The binder covered a surface formed by two helices and their connecting loop on a bacterial protein, a WXG100 family type VII secretion target. Leucines lined the middle of this surface, with a tryptophan and a tyrosine near the loop and charged side chains along the edges.

Target sequence: MSSSIAPSGPGSSGSGPTEPSGPSPAGMAGLLYERIVMLAGSYDRTADELLALTAQLRAAEAAEWKGQAGLAYRTRLEELTAEVQSAAHGYRTVAAELRAGAAGLSAQIGAVEQFLDLGTLGASVLGVLAQAEQSIPQHGPAGLQR

Starting minibinder, 75 residues: DAKEELKKLLEEVEKNPGFGGDPPDDPRQFLKNMIKSVINSDLTPPAYTIAVKLLKRLFEMLKEMDEIAKEEEEE

Here is the predicted structure of the unmutated complex.
Amino acid sequence: MSSSIAPSGPGSSGSGPTEPSGPSPAGMAGLLYERIVMLAGSYDRTADELLALTAQLRAAEAAEWKGQAGLAYRTRLEELTAEVQSAAHGYRTVAAELRAGAAGLSAQIGAVEQFLDLGTLGASVLGVLAQAEQSIPQHGPAGLQR
Amino acid sequence: DAKEELKKLLEEVEKNPGFGGDPPDDPRQFLKNMIKSVINSDLTPPAYTIAVKLLKRLFEMLKEMDEIAKEEEEE
Repeated sequence: MSSSIAPSGPGSSGSGPTEPSGPSPAGMAGLLYERIVMLAGSYDRTADELLALTAQLRAAEAAEWKGQAGLAYRTRLEELTAEVQSAAHGYRTVAAELRAGAAGLSAQIGAVEQFLDLGTLGASVLGVLAQAEQSIPQHGPAGLQR
Repeated sequence: DAKEELKKLLEEVEKNPGFGGDPPDDPRQFLKNMIKSVINSDLTPPAYTIAVKLLKRLFEMLKEMDEIAKEEEEE
């Protein structure tokens, strides 16, 4: 009879066009990396926008406004400007940290991929061992995935 | 919605005709212009949130400075 009964295996479920829709661990990590870099870019843009706001505040110092009210206004405006500038620098710092983290993640993903290539051979051995466990012990763990 | 908050703030600012300055030095006009600029901008959400807080604080500052200016006139 046909050995192609491995029915979902060679032709449909075990082959690329019908594989499960979940990404591989490496693909998941790549998506995470791209997401982190996009977030870092958004934070840099946020910082740029905040610095533009500080430039607008500085242009509005109202130097011709005399008296205690004018002095108090300029003093408070400088404090407000400094607060916004500090926030901008905070977003810049976080963006840099996100990029450094993404770079570290990318390096770790590469190392895991190397181990997964070696682990592919080990997974074949573990699969044989799991089949042996199923044929002997009843309470042997069937799912050795974590 | 942050845009609704800014539109309300703009209405409040417009209820307060200029103070502290004559035509060339008009912090209230600056505040109105900045509110309009932010409403029409495509800021990132965090920048938008900060801009709303900034503009509200600036309006409160201007109201406080108006009180100071009144005290200077009272003598």

All structures and binding outcomes described here were computed, not measured. Each round modified the parent, the best design up to that point.

## Round 1: F19L/P27E

With F19L/P27E in place, the target was predicted to be engaged about as well as by the parent, which was retained. Leucine at binder loop position 19 lost phenylalanine's contact with target Trp65, while Glu27 in the binder's second helix preserved proline's contacts with target Trp65 and Tyr73. The phenylalanine contact therefore appeared dispensable.

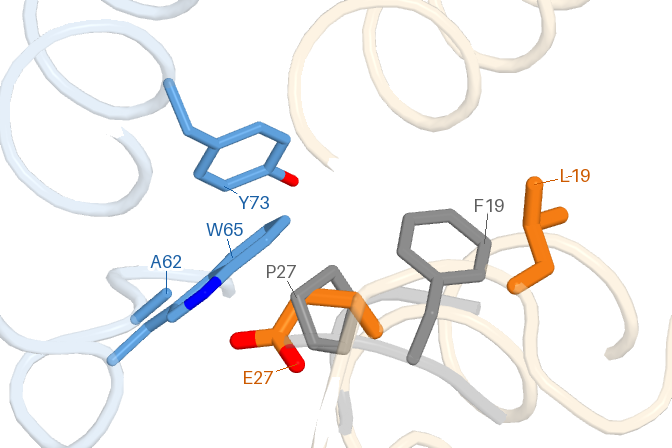
F19L and P27E beside target Ala62, Trp65 and Tyr73, with old side chains gray, new ones orange and target residues blue. Dashes in these pictures mark polar contacts in a single prediction; the text counts only contacts that most of the models share.

## Round 2: M34Q/A47L

If tested, M34Q/A47L would be expected to come out far behind the parent. Binder Met34 had rested on target Leu53, Gln56 and Leu57, and binder Ala47, in the third helix, on target Glu49. The variant could not be placed reliably, so lost hydrophobic packing and crowding remained only possible explanations.

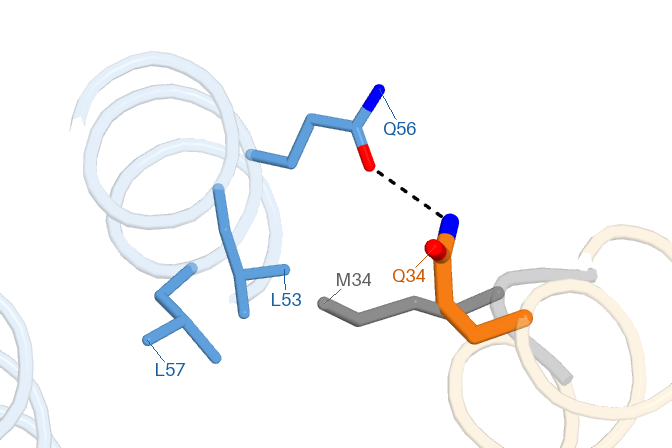
M34Q beside target Leu53, Gln56 and Leu57.

## Round 3: R57Y/M65E

R57Y/M65E was flagged for a large predicted loss of affinity. Tyrosine at binder position 57 hydrogen-bonded to target Arg76 but gave up arginine's salt bridge to target Glu83. Binder Glu65 touched target Ala69 in place of methionine's partners, Trp65, Ala72 and Tyr73. Either the broken ion pair or a charge beside aromatic rings could have been responsible.

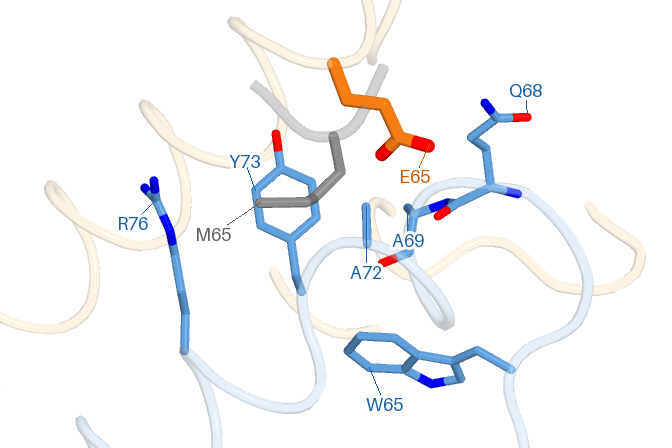
M65E beside target Trp65, Ala69, Ala72 and Tyr73.

## Round 4: D25E/M65A

With D25E/M65A, the modelled binder held the target about as firmly, and the parent stayed. Binder position 25 lost its hydrogen bond to the backbone of target Glu64. Binder Ala65 still reached target Trp65, and binder Leu58 gained contact with target Tyr73, perhaps compensating for the missing methionine.

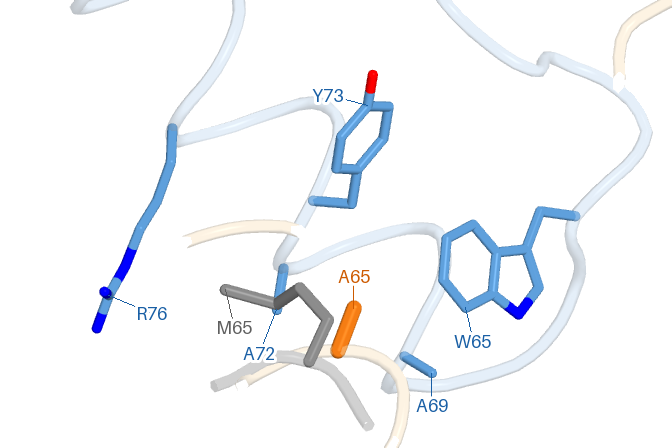
M65A beside target Trp65, Ala69 and Tyr73.

## Round 5: L54W/E72L

When L54W/E72L was introduced, predicted binding was greatly weakened. Binder Leu54 had sat among target Leu53, Leu57, Leu80 and Val84, while binder Glu72 had hydrogen-bonded to the backbone of target Gln68 and Ala69. No dependable complex emerged, but tryptophan may have been too bulky, and a leucine side chain cannot form those bonds.

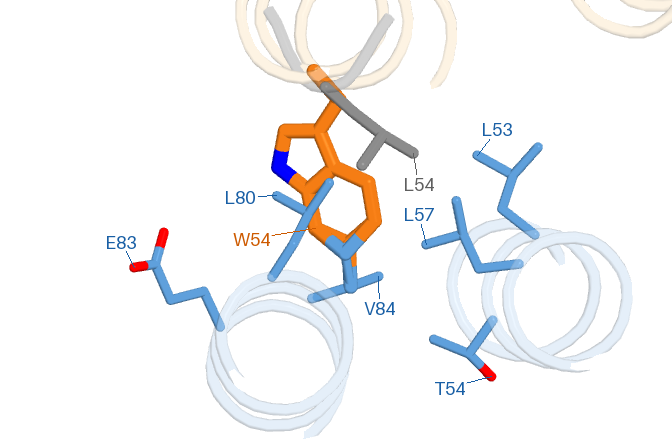
L54W beside target Leu53, Leu57, Leu80 and Val84.

## Round 6: F30W/L54F

With F30W/L54F in place, predicted engagement was far worse than the parent's. Binder Phe30 had lain against target Gln56, Leu57 and Ala60, next to the patch facing binder position 54. Both substitutions added bulk, suggesting overcrowding, although the binding geometry was too uncertain to show it.

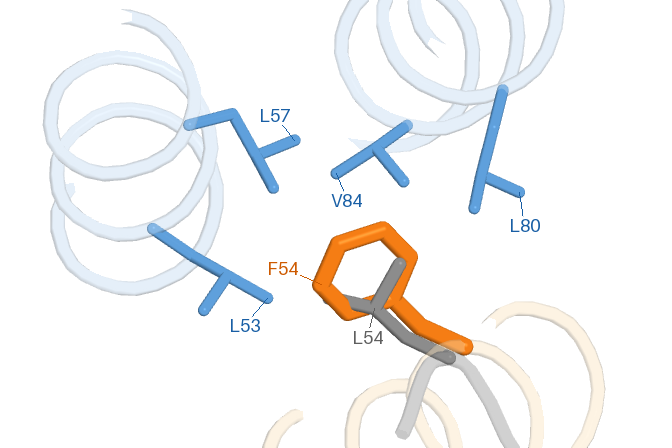
L54F beside target Leu53, Leu57, Leu80 and Val84.

## Round 7: V38S/M61I

V38S/M61I was expected to come out ahead of the parent, and both substitutions were carried forward. Binder position 38 only grazed target Leu53, whether valine or serine. Binder Ile61 kept methionine's contact with target Arg76 but, in this model, not those with Tyr73 and Leu77. Binder Phe30 shifted from target Gln56 and Leu57 to Ala59. These contacts did not explain the gain.

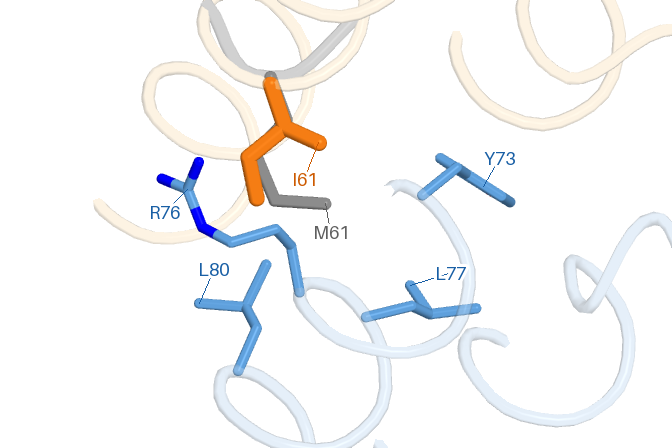
M61I beside target Tyr73, Arg76, Leu77 and Leu80.

## Round 8: L54A/M65A

With L54A/M65A, the binder was predicted to hold the target more firmly, and it became the new parent. Binder Ala54 only brushed the hydrophobic patch that leucine had occupied. Binder Ala65 retained target Trp65 and Tyr73, and binder Leu58 again picked up Tyr73. Smaller side chains may have let the third helix settle more comfortably, though neither substitution was tried alone.

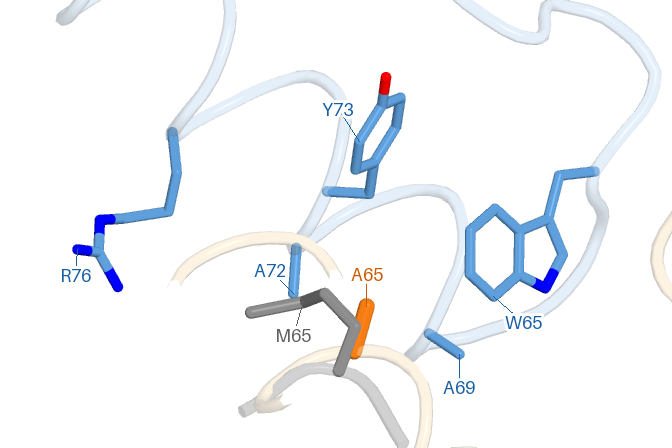
M65A beside target Trp65, Ala69, Ala72 and Tyr73.

## Round 9: S37T/E72D

When S37T/E72D was introduced, computed binding was essentially unchanged, and neither substitution was kept. Binder position 37 stayed at the fringe of target Gln56. The shorter aspartate at binder position 72 lost the hydrogen bond to the backbone of target Gln68, suggesting that this bond contributed little.

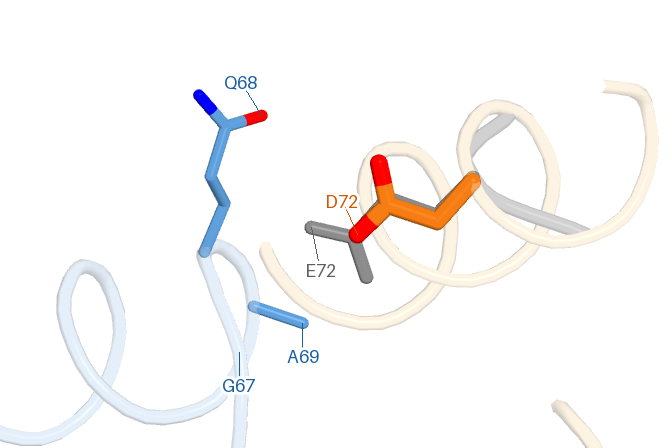
E72D beside target Gly67, Gln68 and Ala69.

## Round 10: A47N/L62G

With A47N/L62G in place, the modelled target was engaged far less well than by the parent. Binder Asn47 added a hydrogen bond to target Glu49, but binder Gly62 lost leucine's packing against target Tyr73. Glycine may also have destabilized the helix, and asparagine may have fitted poorly despite its new bond.

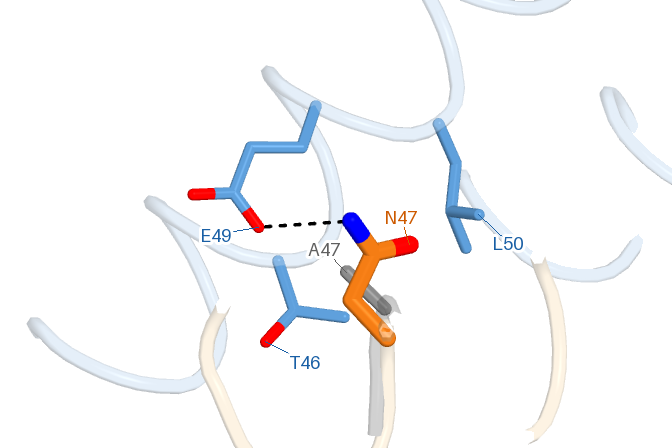
A47N beside target Thr46, Glu49 and Leu50.

## Round 11: L43Y/A47Q

If tested, L43Y/A47Q would be expected to fall behind the parent. Tyrosine at binder loop position 43 lost leucine's contact with target Glu49, although binder Gln47 still touched that residue. Nearby, binder Thr44 lost its hydrogen bonds to Glu49 and its contact with target Arg45, so the larger side chains probably disturbed this polar anchor.

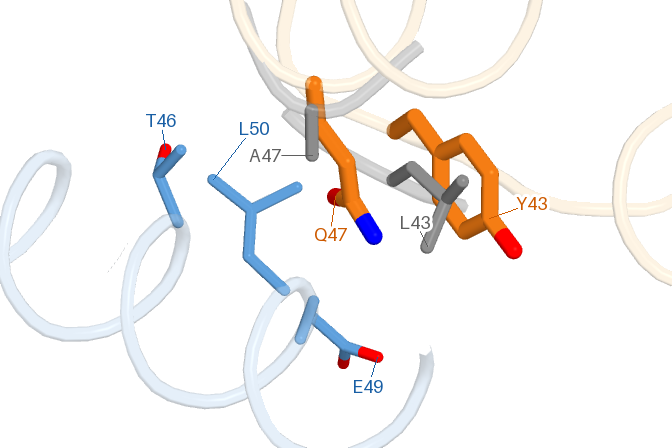
L43Y and A47Q beside target Thr46, Glu49 and Leu50.

## Round 12: A51I/L62Q

A51I/L62Q was flagged as making little difference to predicted affinity and was set aside. Binder Ile51 made only glancing contact with target Leu50 and Leu53. Binder Gln62 lay against target Tyr73 as leucine had, suggesting that a polar side chain of sufficient length could serve there.

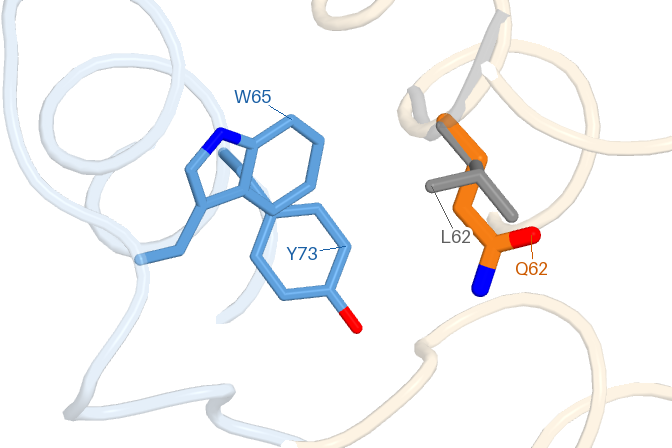
L62Q beside target Trp65 and Tyr73.

## Round 13: M34L/A51R

With M34L/A51R, the modelled binder held the target about as firmly, leaving the parent in place. Binder Leu34 kept contact with target Gln56 but lost Leu57. Binder Arg51 reached across target Leu53 and hydrogen-bonded to Gln56, possibly offsetting that loss.

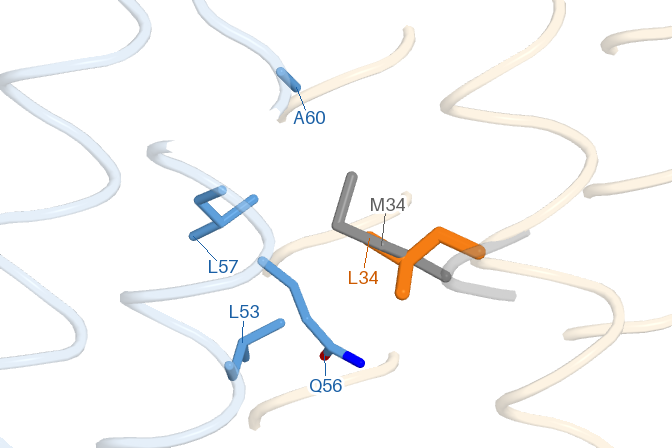
M34L beside target Leu53, Gln56 and Leu57.

## Round 14: M34W/A51I

When M34W/A51I was introduced, predicted binding was weakened. Binder Trp34 touched target Gln56 and Leu57 as methionine had, but binder Phe30 lost target Ala59. Because A51I had been tolerated in round 12, the bulky tryptophan was the likelier cause.

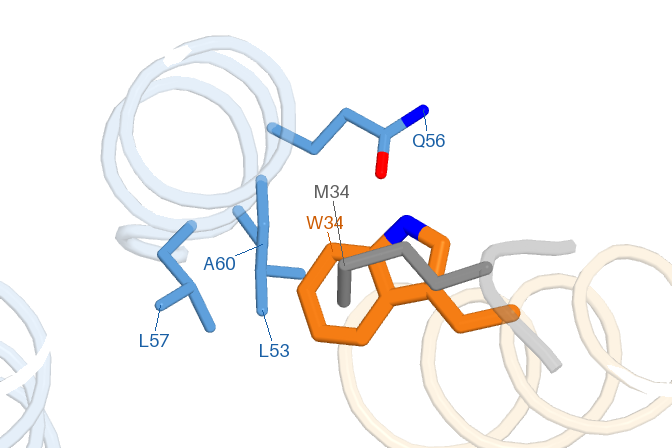
M34W beside target Gln56, Leu57 and Ala60.

## Round 15: A54I/E72T

With A54I/E72T in place, computed engagement was worse than the parent's. Binder Ile54 restored packing against target Leu53, Leu57, Leu80 and Val84, while binder Thr72 lost the bond to the backbone of target Gln68. Losing that bond had seemed harmless in round 9, which pointed to the larger, branched isoleucine despite its added contacts.

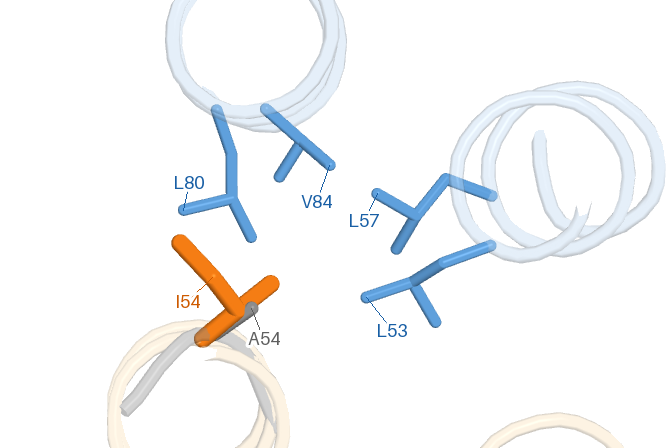
A54I beside target Leu53, Leu57, Leu80 and Val84.

## Round 16: M34N/A69S

M34N/A69S was expected to come out behind the parent. Binder Asn34 hydrogen-bonded to target Gln56 but no longer reached Leu57, while binder position 69 remained peripheral. A short polar side chain seemed a poor replacement for methionine beside the target's leucines.

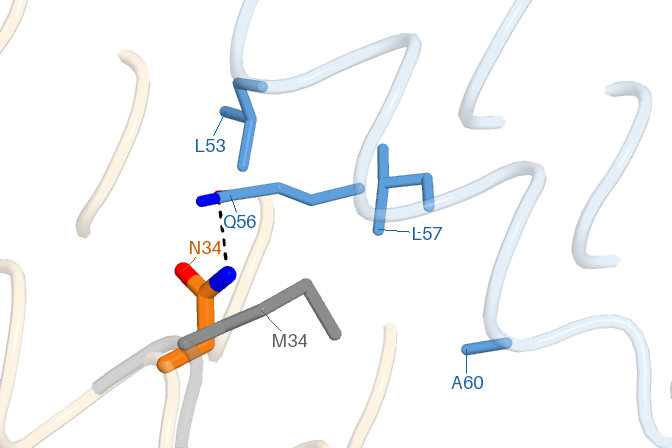
M34N beside target Leu53, Gln56 and Leu57.

## Round 17: P46M/L55V

P46M/L55V was flagged for a predicted loss of affinity. Binder Met46 kept proline's contact with target Tyr91 and added target Tyr43 and Thr46, while binder position 55 lost a marginal contact with target Leu53. The contacts offered no clear explanation. Removing proline from the start of the helix, or placing valine within it, may have been unfavorable.

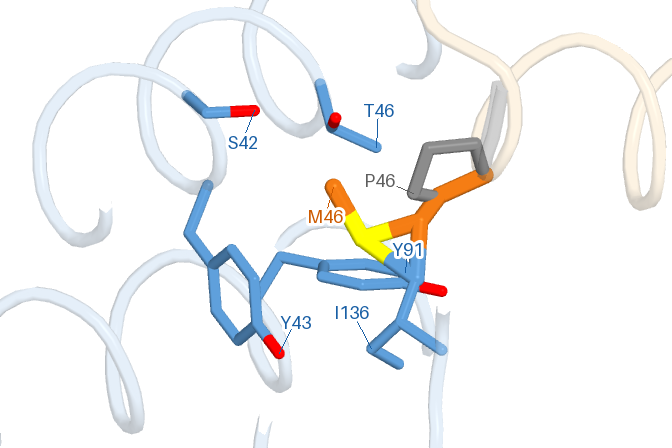
P46M beside target Tyr43, Thr46 and Tyr91, with the old binder superimposed on the new pose.

## Round 18: P23V/I61M

With P23V/I61M, the binder was predicted to hold the target about as firmly, and the parent was retained. Binder Val23 lost proline's contact with target Trp65. Binder Met61 added target Leu77 to Tyr73, Arg76 and Leu80, which isoleucine touched in this parent. Unless the two effects cancelled, either side chain suited position 61.

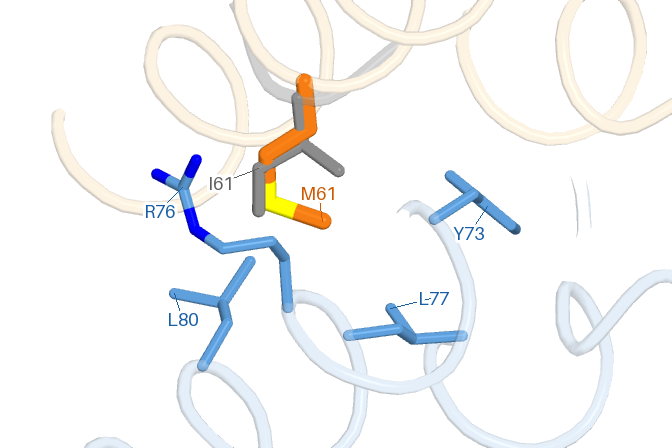
I61M beside target Tyr73, Arg76, Leu77 and Leu80.

## The resulting design

The best design was that of round 8, V38S/L54A/M61I/M65A. It was predicted to bind far better than the starting design, with a confidently modelled interface.

Final sequence: DAKEELKKLLEEVEKNPGFGGDPPDDPRQFLKNMIKSSINSDLTPPAYTIAVKALKRLFEILKEADEIAKEEEEE

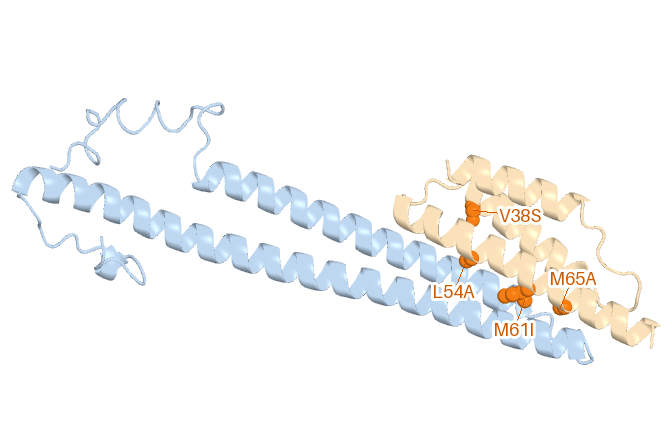
The final complex, with the target pale blue, the binder pale orange and side chains that differ from the start as orange spheres.

The predictions favored a binder with small side chains at positions 54 and 65, where alanines faced the target's leucine patch and its Trp65 and Tyr73. Hydrophobic packing came from binder Pro27, Phe30, Ile50 and Leu58, with methionine or leucine at 34, isoleucine or methionine at 61, and leucine or a similarly long side chain at 62. At the edges, binder Thr44 hydrogen-bonded to target Thr46 and Glu49, flanked by binder Leu43, Pro46 and Ala47, while binder Arg57 and Glu64 paired with target Glu83 and Arg76, respectively.

Because substitutions came in pairs, preferences at single positions remained inferences. Within that limit, the predictions favored avoiding bulk at binder positions 47 and 54, polar or very large residues at 34, glycine at 62, negative charge at 65, and loss of the arginine at 57.